# Side-chain changes in a minibinder against a KTSC domain-containing protein

A loop tyrosine, set between an arginine and a proline, was the most distinctive residue of this site on a KTSC domain-containing protein from Alphaproteobacteria. The binder was a 93-residue helical minibinder. All structures and outcomes here were computed, and no affinity was measured.

Target sequence: MDVESTAIQEIDYDADRSKLLVRFQSGERYVYVGVPGEVHRSFLDAPSKGRFFQAEIRDRYPYNRLDG

Starting binder: SKEEELKIVKRLMRLLRFAVNFFLENYDRMSPEEKRRIVRKLRRAAEVFARLSGDTEFIEKFDEVLKSPDREPTKKVFVEFWQGLIKLKKKLQ

The predicted pose of the binder on its target:
Amino acid sequence: MDVESTAIQEIDYDADRSKLLVRFQSGERYVYVGVPGEVHRSFLDAPSKGRFFQAEIRDRYPYNRLDG
Amino acid sequence: SKEEELKIVKRLMRLLRFAVNFFLENYDRMSPEEKRRIVRKLRRAAEVFARLSGDTEFIEKFDEVLKSPDREPTKKVFVEFWQGLIKLKKKLQ
């Protein structure tokens, strides 16, 4: 995923299952698994959601793409 | 070859992605033995990873988790292993 496609439109989190849903402005949705609650809170507090995602989420947690 | 090794790493990543999702989705419904069965599958993946990378770290970590497959320690090893697979994948590309 390149920088231009990392504009994030929605973040949702299931704490019980450690699942982080990220929806991009492109329309693509990804579910990242194993994400700790403190990482989710840091994500919400980040001044740039896109930069935080690239640095702390994208390559650090397993994920599935949701195609519709 | 590097191309063949890359295919293997991608297959291990697919296995890990599926297994971690299943483990976390079903943690509360599984017996300890059912949890160990999933962890043993990933331990085998760690053996393949060690042959490709020379790094036996995850074999040891999964052996420790197998003693008691608690949710958080097991999740931590799964995520660390994913990071190891990503690093190896990048080296092979």

In the starting design, binder helix 1 placed R17 against target Y63 and N64, V20 against V33 and P62, N21 against K19, and E25 against the target's own R17 and K19. Binder helix 4 ran from R71 and K75, near target D16 and S18, through V79, W82 and Q83, around target R60 and Y61, to I86 and K90 at target D59. Each variant was made from the running best, initially this design.

Variant 1. With Q83R applied, contact with the target was predicted to strengthen. The helix 4 glutamine had rested against target R60 and hydrogen-bonded to its backbone. Arginine kept these contacts and added a hydrogen bond to target Y61, which apparently outweighed the cost of bringing a positive charge near R60. The change was carried forward.

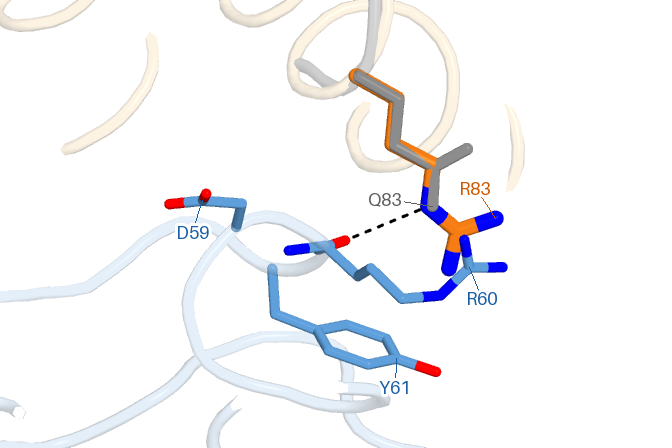
Q83R beside target D59, R60 and Y61, with the old side chain gray, the new one orange and target residues blue. Each close-up shows one of several predicted models, with close polar atoms joined by dashes; the text follows the consensus of the predictions, so the two can differ.

Variant 2. In predicted binding, L24A/E25D made the binder far superior to the running best. On helix 1, leucine had only grazed target R17, V33 and G34, and alanine stayed similarly peripheral. Aspartate kept the salt bridges to target R17 and K19, while binder R17 lost its hydrogen bond to the target Y63 backbone. These contacts did not explain the gain, and this variant could not apportion it. Both changes were kept.

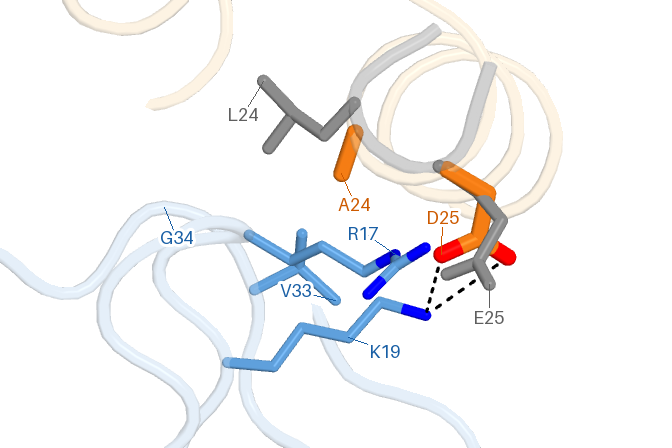
L24A/E25D with target R17, K19, V33 and G34.

Variant 3. There was reason to expect that A24Q/V79Q made binding much weaker. Binder A24 had lain at the edge of contact, while V79 had sat against target G34 and Y61. The variant could not be placed reliably on the target. Crowding at position 24 and loss of nonpolar packing at 79 were both plausible, and neither change was kept.

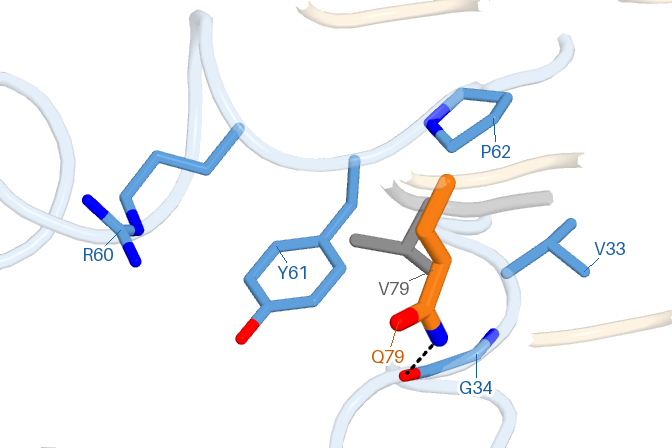
V79Q with target V33, G34, R60, Y61 and P62.

Variant 4. Per the model, W82E probably lowered affinity sharply. The helix 4 tryptophan had spread across target Y61, P62 and Y63 and hydrogen-bonded to the Y61 backbone. Glutamate offers neither a broad ring nor a side-chain donor, which may be why no dependable complex emerged. W82 stayed.

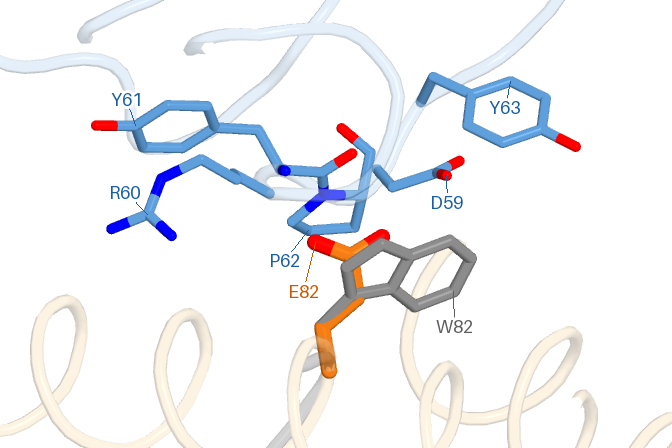
W82E laid onto the earlier design's pose, with target D59 through Y63.

Variant 5. Once N21H was applied, modelled contact with the target weakened greatly. Asparagine had hydrogen-bonded to target K19. Histidine instead lay against target V33, Y63 and N64 and hydrogen-bonded to N64. Touching more residues apparently did not make up for leaving K19 or for fitting in a bulkier ring, and N21 was retained.

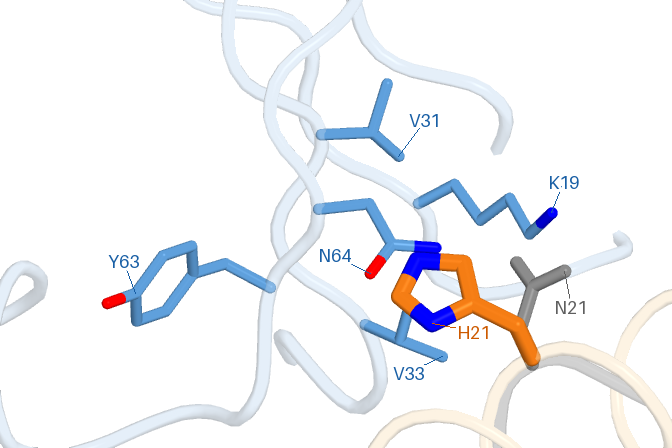
N21H among target K19, V31, V33, Y63 and N64.

Variant 6. In terms of expected binding, I86E/K90L left the binder far inferior to the running best. Both positions faced target D59, with isoleucine leaning on it and lysine forming a salt bridge. Glutamate put a negative charge beside that aspartate, and leucine made no lasting contact. Either the repulsion or the missing bridge could have been responsible, and both changes were dropped.

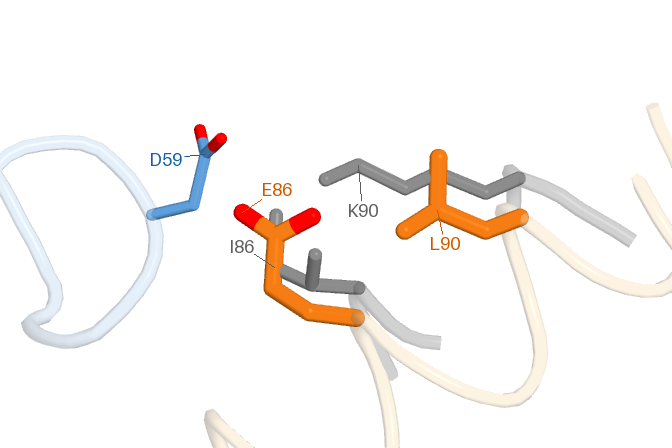
I86E/K90L beside target D59.

Variant 7. Much weaker binding was to be expected from W82I. The model found no trustworthy placement for this variant. Isoleucine is nonpolar but compact, so it presumably could not cover target Y61, P62 and Y63 as tryptophan had, and its side chain cannot hydrogen-bond. Hydrophobicity alone seemed insufficient, and W82 remained.

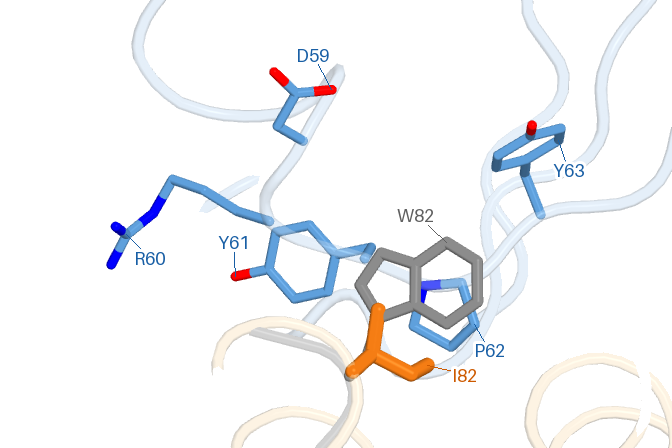
W82I laid onto the earlier design's pose, with target D59 through Y63.

Variant 8. According to the model, W82F probably lowered affinity. Phenylalanine still covered target Y61, P62 and Y63 and also reached D59 and R60, but the hydrogen bond to the Y61 backbone was gone. The loss was milder than with glutamate or isoleucine, suggesting that an aromatic face did much of the work and the indole NH added to it. The running best was unchanged.

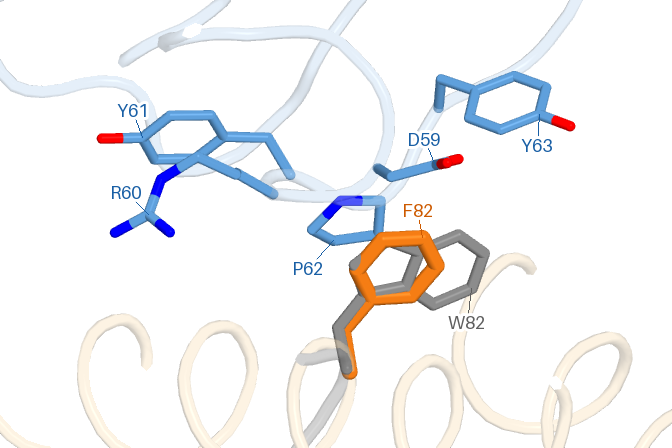
W82F against target D59, R60, Y61, P62 and Y63.

Variant 9. When V20A was applied, contact with the target was expected to strengthen. Valine had touched target V33 and P62, whereas alanine touched only P62. Elsewhere, binder R17 and R71 gained hydrogen bonds to the backbones of target Y63 and D16, respectively, and binder W82 reached target R60. The smaller side chain may have let both helices settle more favorably. This variant became the running best.

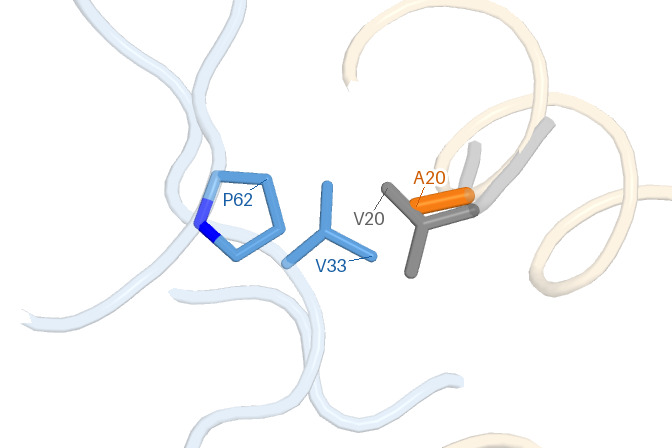
V20A next to target V33 and P62.

Variant 10. In computed binding, A24V/R83Q made the binder inferior to the running best. Valine pressed against target K19 and V33, and glutamine lacked arginine's hydrogen bond to target Y61. Binder A20, R71 and K75 also lost contacts with target P62, D16 and G34, respectively. Undoing variant 1 could have sufficed for the decline, so valine's part remained uncertain. Neither change was kept.

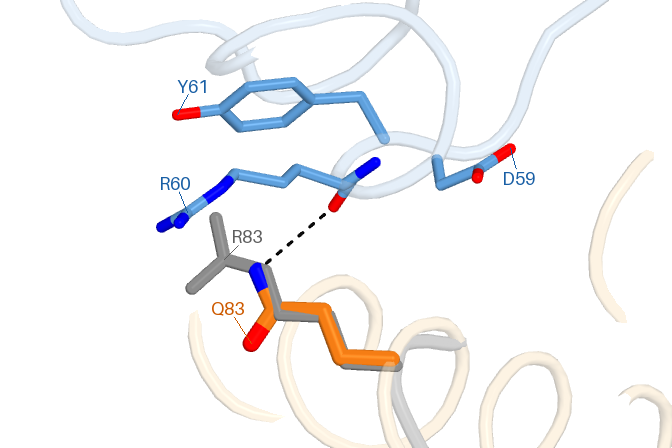
R83Q beside target D59, R60 and Y61.

Variant 11. There were grounds to expect that D25E made binding weaker. Both acids formed salt bridges with target R17 and K19, and glutamate also lay along K19. With charge unchanged, the shorter side chain presumably fitted the spacing better. This suggested that E25D had supplied some of the gain in variant 2, and D25 stayed.

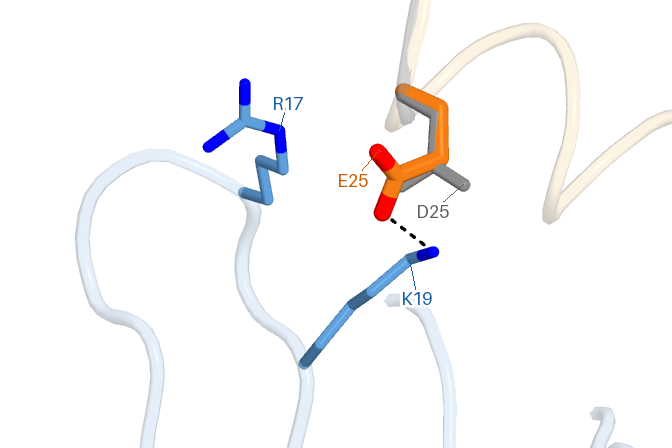
D25E facing target R17 and K19.

Variant 12. Per the model, A24D probably reduced affinity by a large margin. Where alanine had only brushed the target, aspartate formed a salt bridge with K19. However, binder N21 lost its hydrogen bond to that lysine, and binder D25 lost its bridge to target R17. Binder R71 also lost its bond to target D16 and came near the like-charged target R17, whose backbone gained a bond from binder K75. The new acid seemed to disrupt an existing polar network and was not kept.

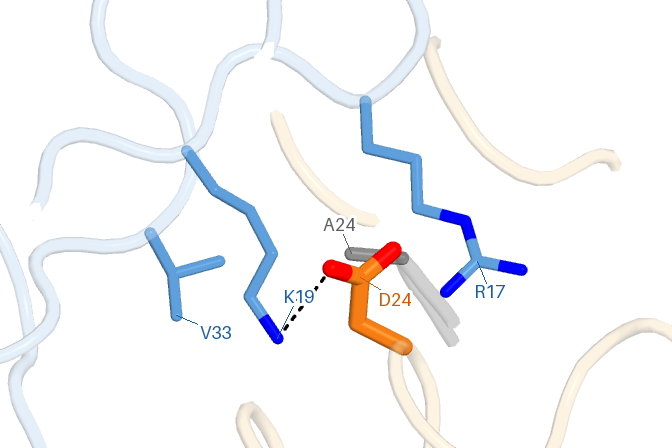
A24D with target R17, K19 and V33.

Variant 13. With A24K in place, contact with the target was predicted to weaken greatly. No reliable bound arrangement was available to inspect. A long, positive side chain near target R17 and K19 could have brought both crowding and repulsion where alanine had brought neither. A24 was retained.

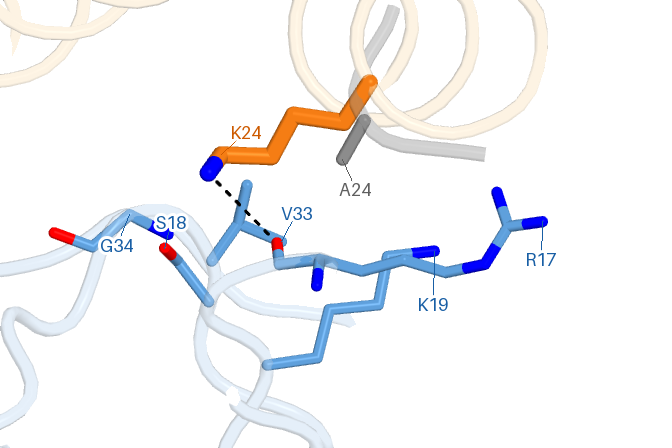
A24K with target R17, S18, K19, V33 and G34.

Variant 14. As for modelled binding, A24T/D25E was far inferior to the running best. Threonine hydrogen-bonded to target K19 and met V33, while glutamate preserved the salt bridges. Binder A20, R71 and K75 lost the same contacts as in variant 10, hinting that a branched residue at 24 shifted the binder. The drop exceeded that of D25E alone, so threonine probably contributed. The pair was discarded.

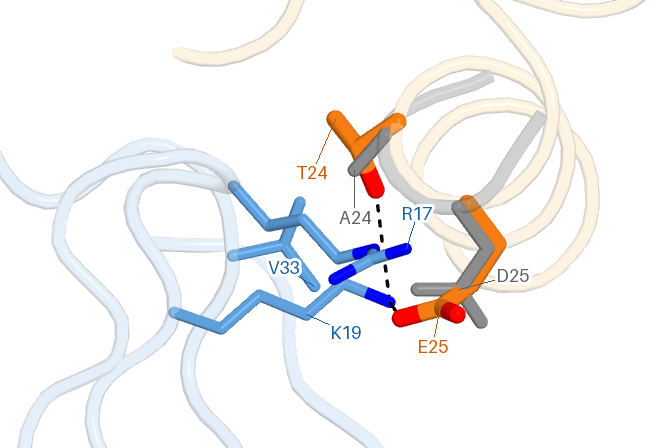
A24T/D25E with target R17, K19 and V33.

Variant 15. There was reason to expect that A24E/D25E made binding far weaker. Binder E24 lay against target R17 and K19 without forming a salt bridge, while E25 still bridged to both. The loss again exceeded that of D25E alone, suggesting that even a complementary charge did not pay for extra bulk at 24. A24 and D25 remained.

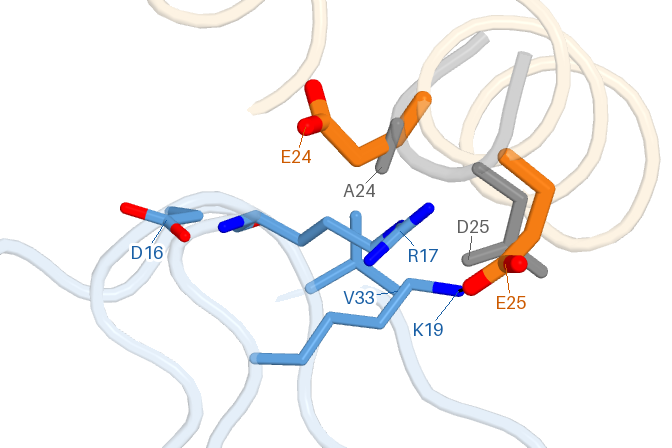
A24E/D25E with target D16, R17, K19 and V33.

Variant 16. By the model's estimate, I86V probably left affinity about the same. Isoleucine had rested on target D59, and the shorter valine scarcely reached it. That packing therefore seemed to contribute little. The running best kept I86.

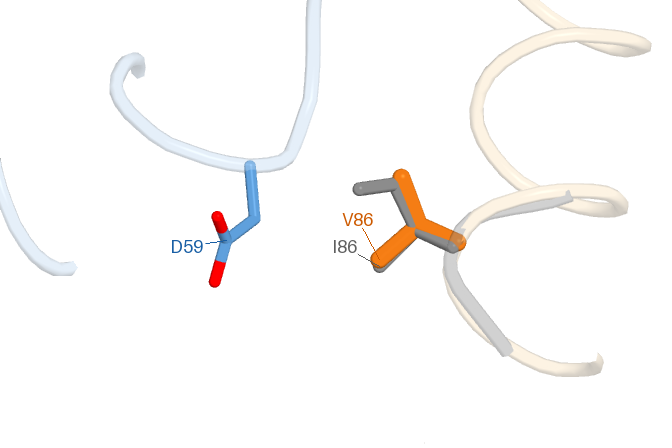
I86V beside target D59.

Variant 17. When D25P/I86V was applied, predicted contact with the target weakened severely. Proline gave up the salt bridges to target R17 and K19, and valine again only skimmed target D59. Binder R17 and N21 lost their hydrogen bonds to target Y63 and K19, and binder K75 came off target G34. Since I86V alone had been neutral, proline was the likely cause, through lost charge and perhaps a distorted helix 1. Neither change was kept.

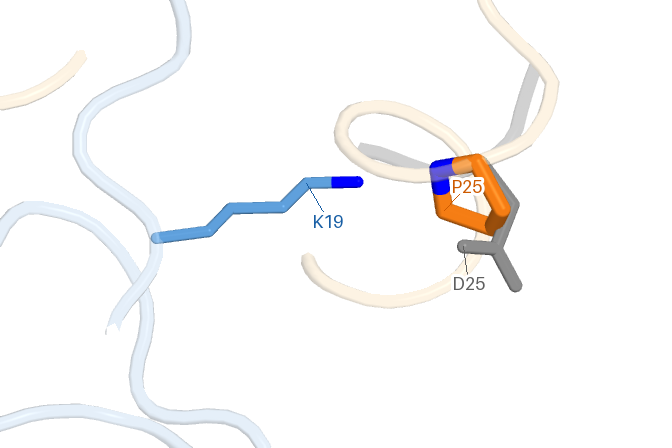
D25P near target K19, with the old binder laid onto the new pose.

Variant 18. In terms of predicted binding, K75E left the binder on par with the running best. The helix 4 lysine had hydrogen-bonded to target S18 and lain against S18 and G34. Glutamate made only glancing contact with those residues and target R17. Tolerance of a charge reversal suggested that this position carried little of the interface. The change was not carried forward.

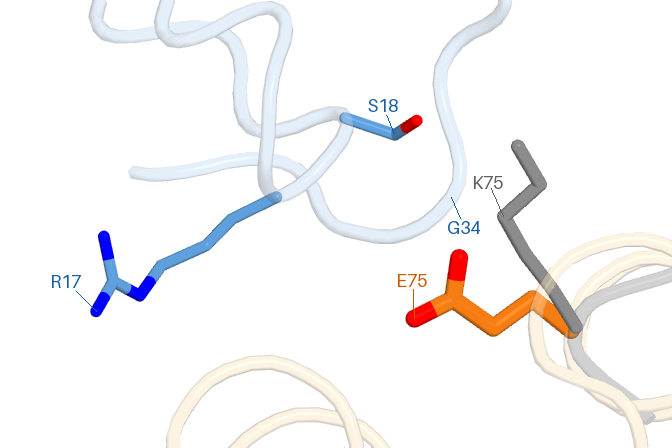
K75E near target R17, S18 and G34.

The overall best was variant 9, carrying V20A/L24A/E25D/Q83R. It was predicted to bind far better than the starting design, and its interface was modelled with confidence.

Final binder: SKEEELKIVKRLMRLLRFAANFFADNYDRMSPEEKRRIVRKLRRAAEVFARLSGDTEFIEKFDEVLKSPDREPTKKVFVEFWRGLIKLKKKLQ

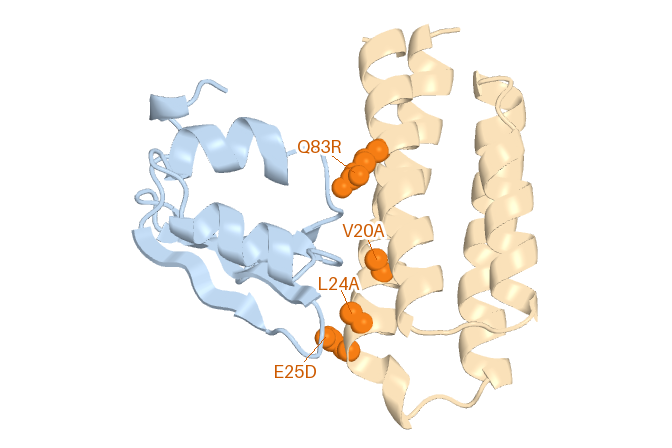
The whole final complex, with the target pale blue, the binder pale orange and the side chains that differ from the start as orange spheres.

On binder helix 4, the predictions favored tryptophan at 82, covering target R60 through Y63 and bonding to the Y61 backbone. Phenylalanine was only a partial substitute, and isoleucine and glutamate were far poorer. Arginine was preferred to glutamine at 83. Keeping nonpolar V79 and positive K90, and avoiding an acid at 86 beside target D59, looked prudent, although that evidence came only from paired changes. Valine at 86 and glutamate at 75 were tolerated.

On binder helix 1, the predictions favored small alanines at 20 and 24, asparagine at 21 to bond with target K19, and the short acid aspartate at 25 to pair with target R17 and K19. They disfavored histidine at 21, larger or charged residues at 24, and glutamate or proline at 25, even where the replacement made new contacts of its own.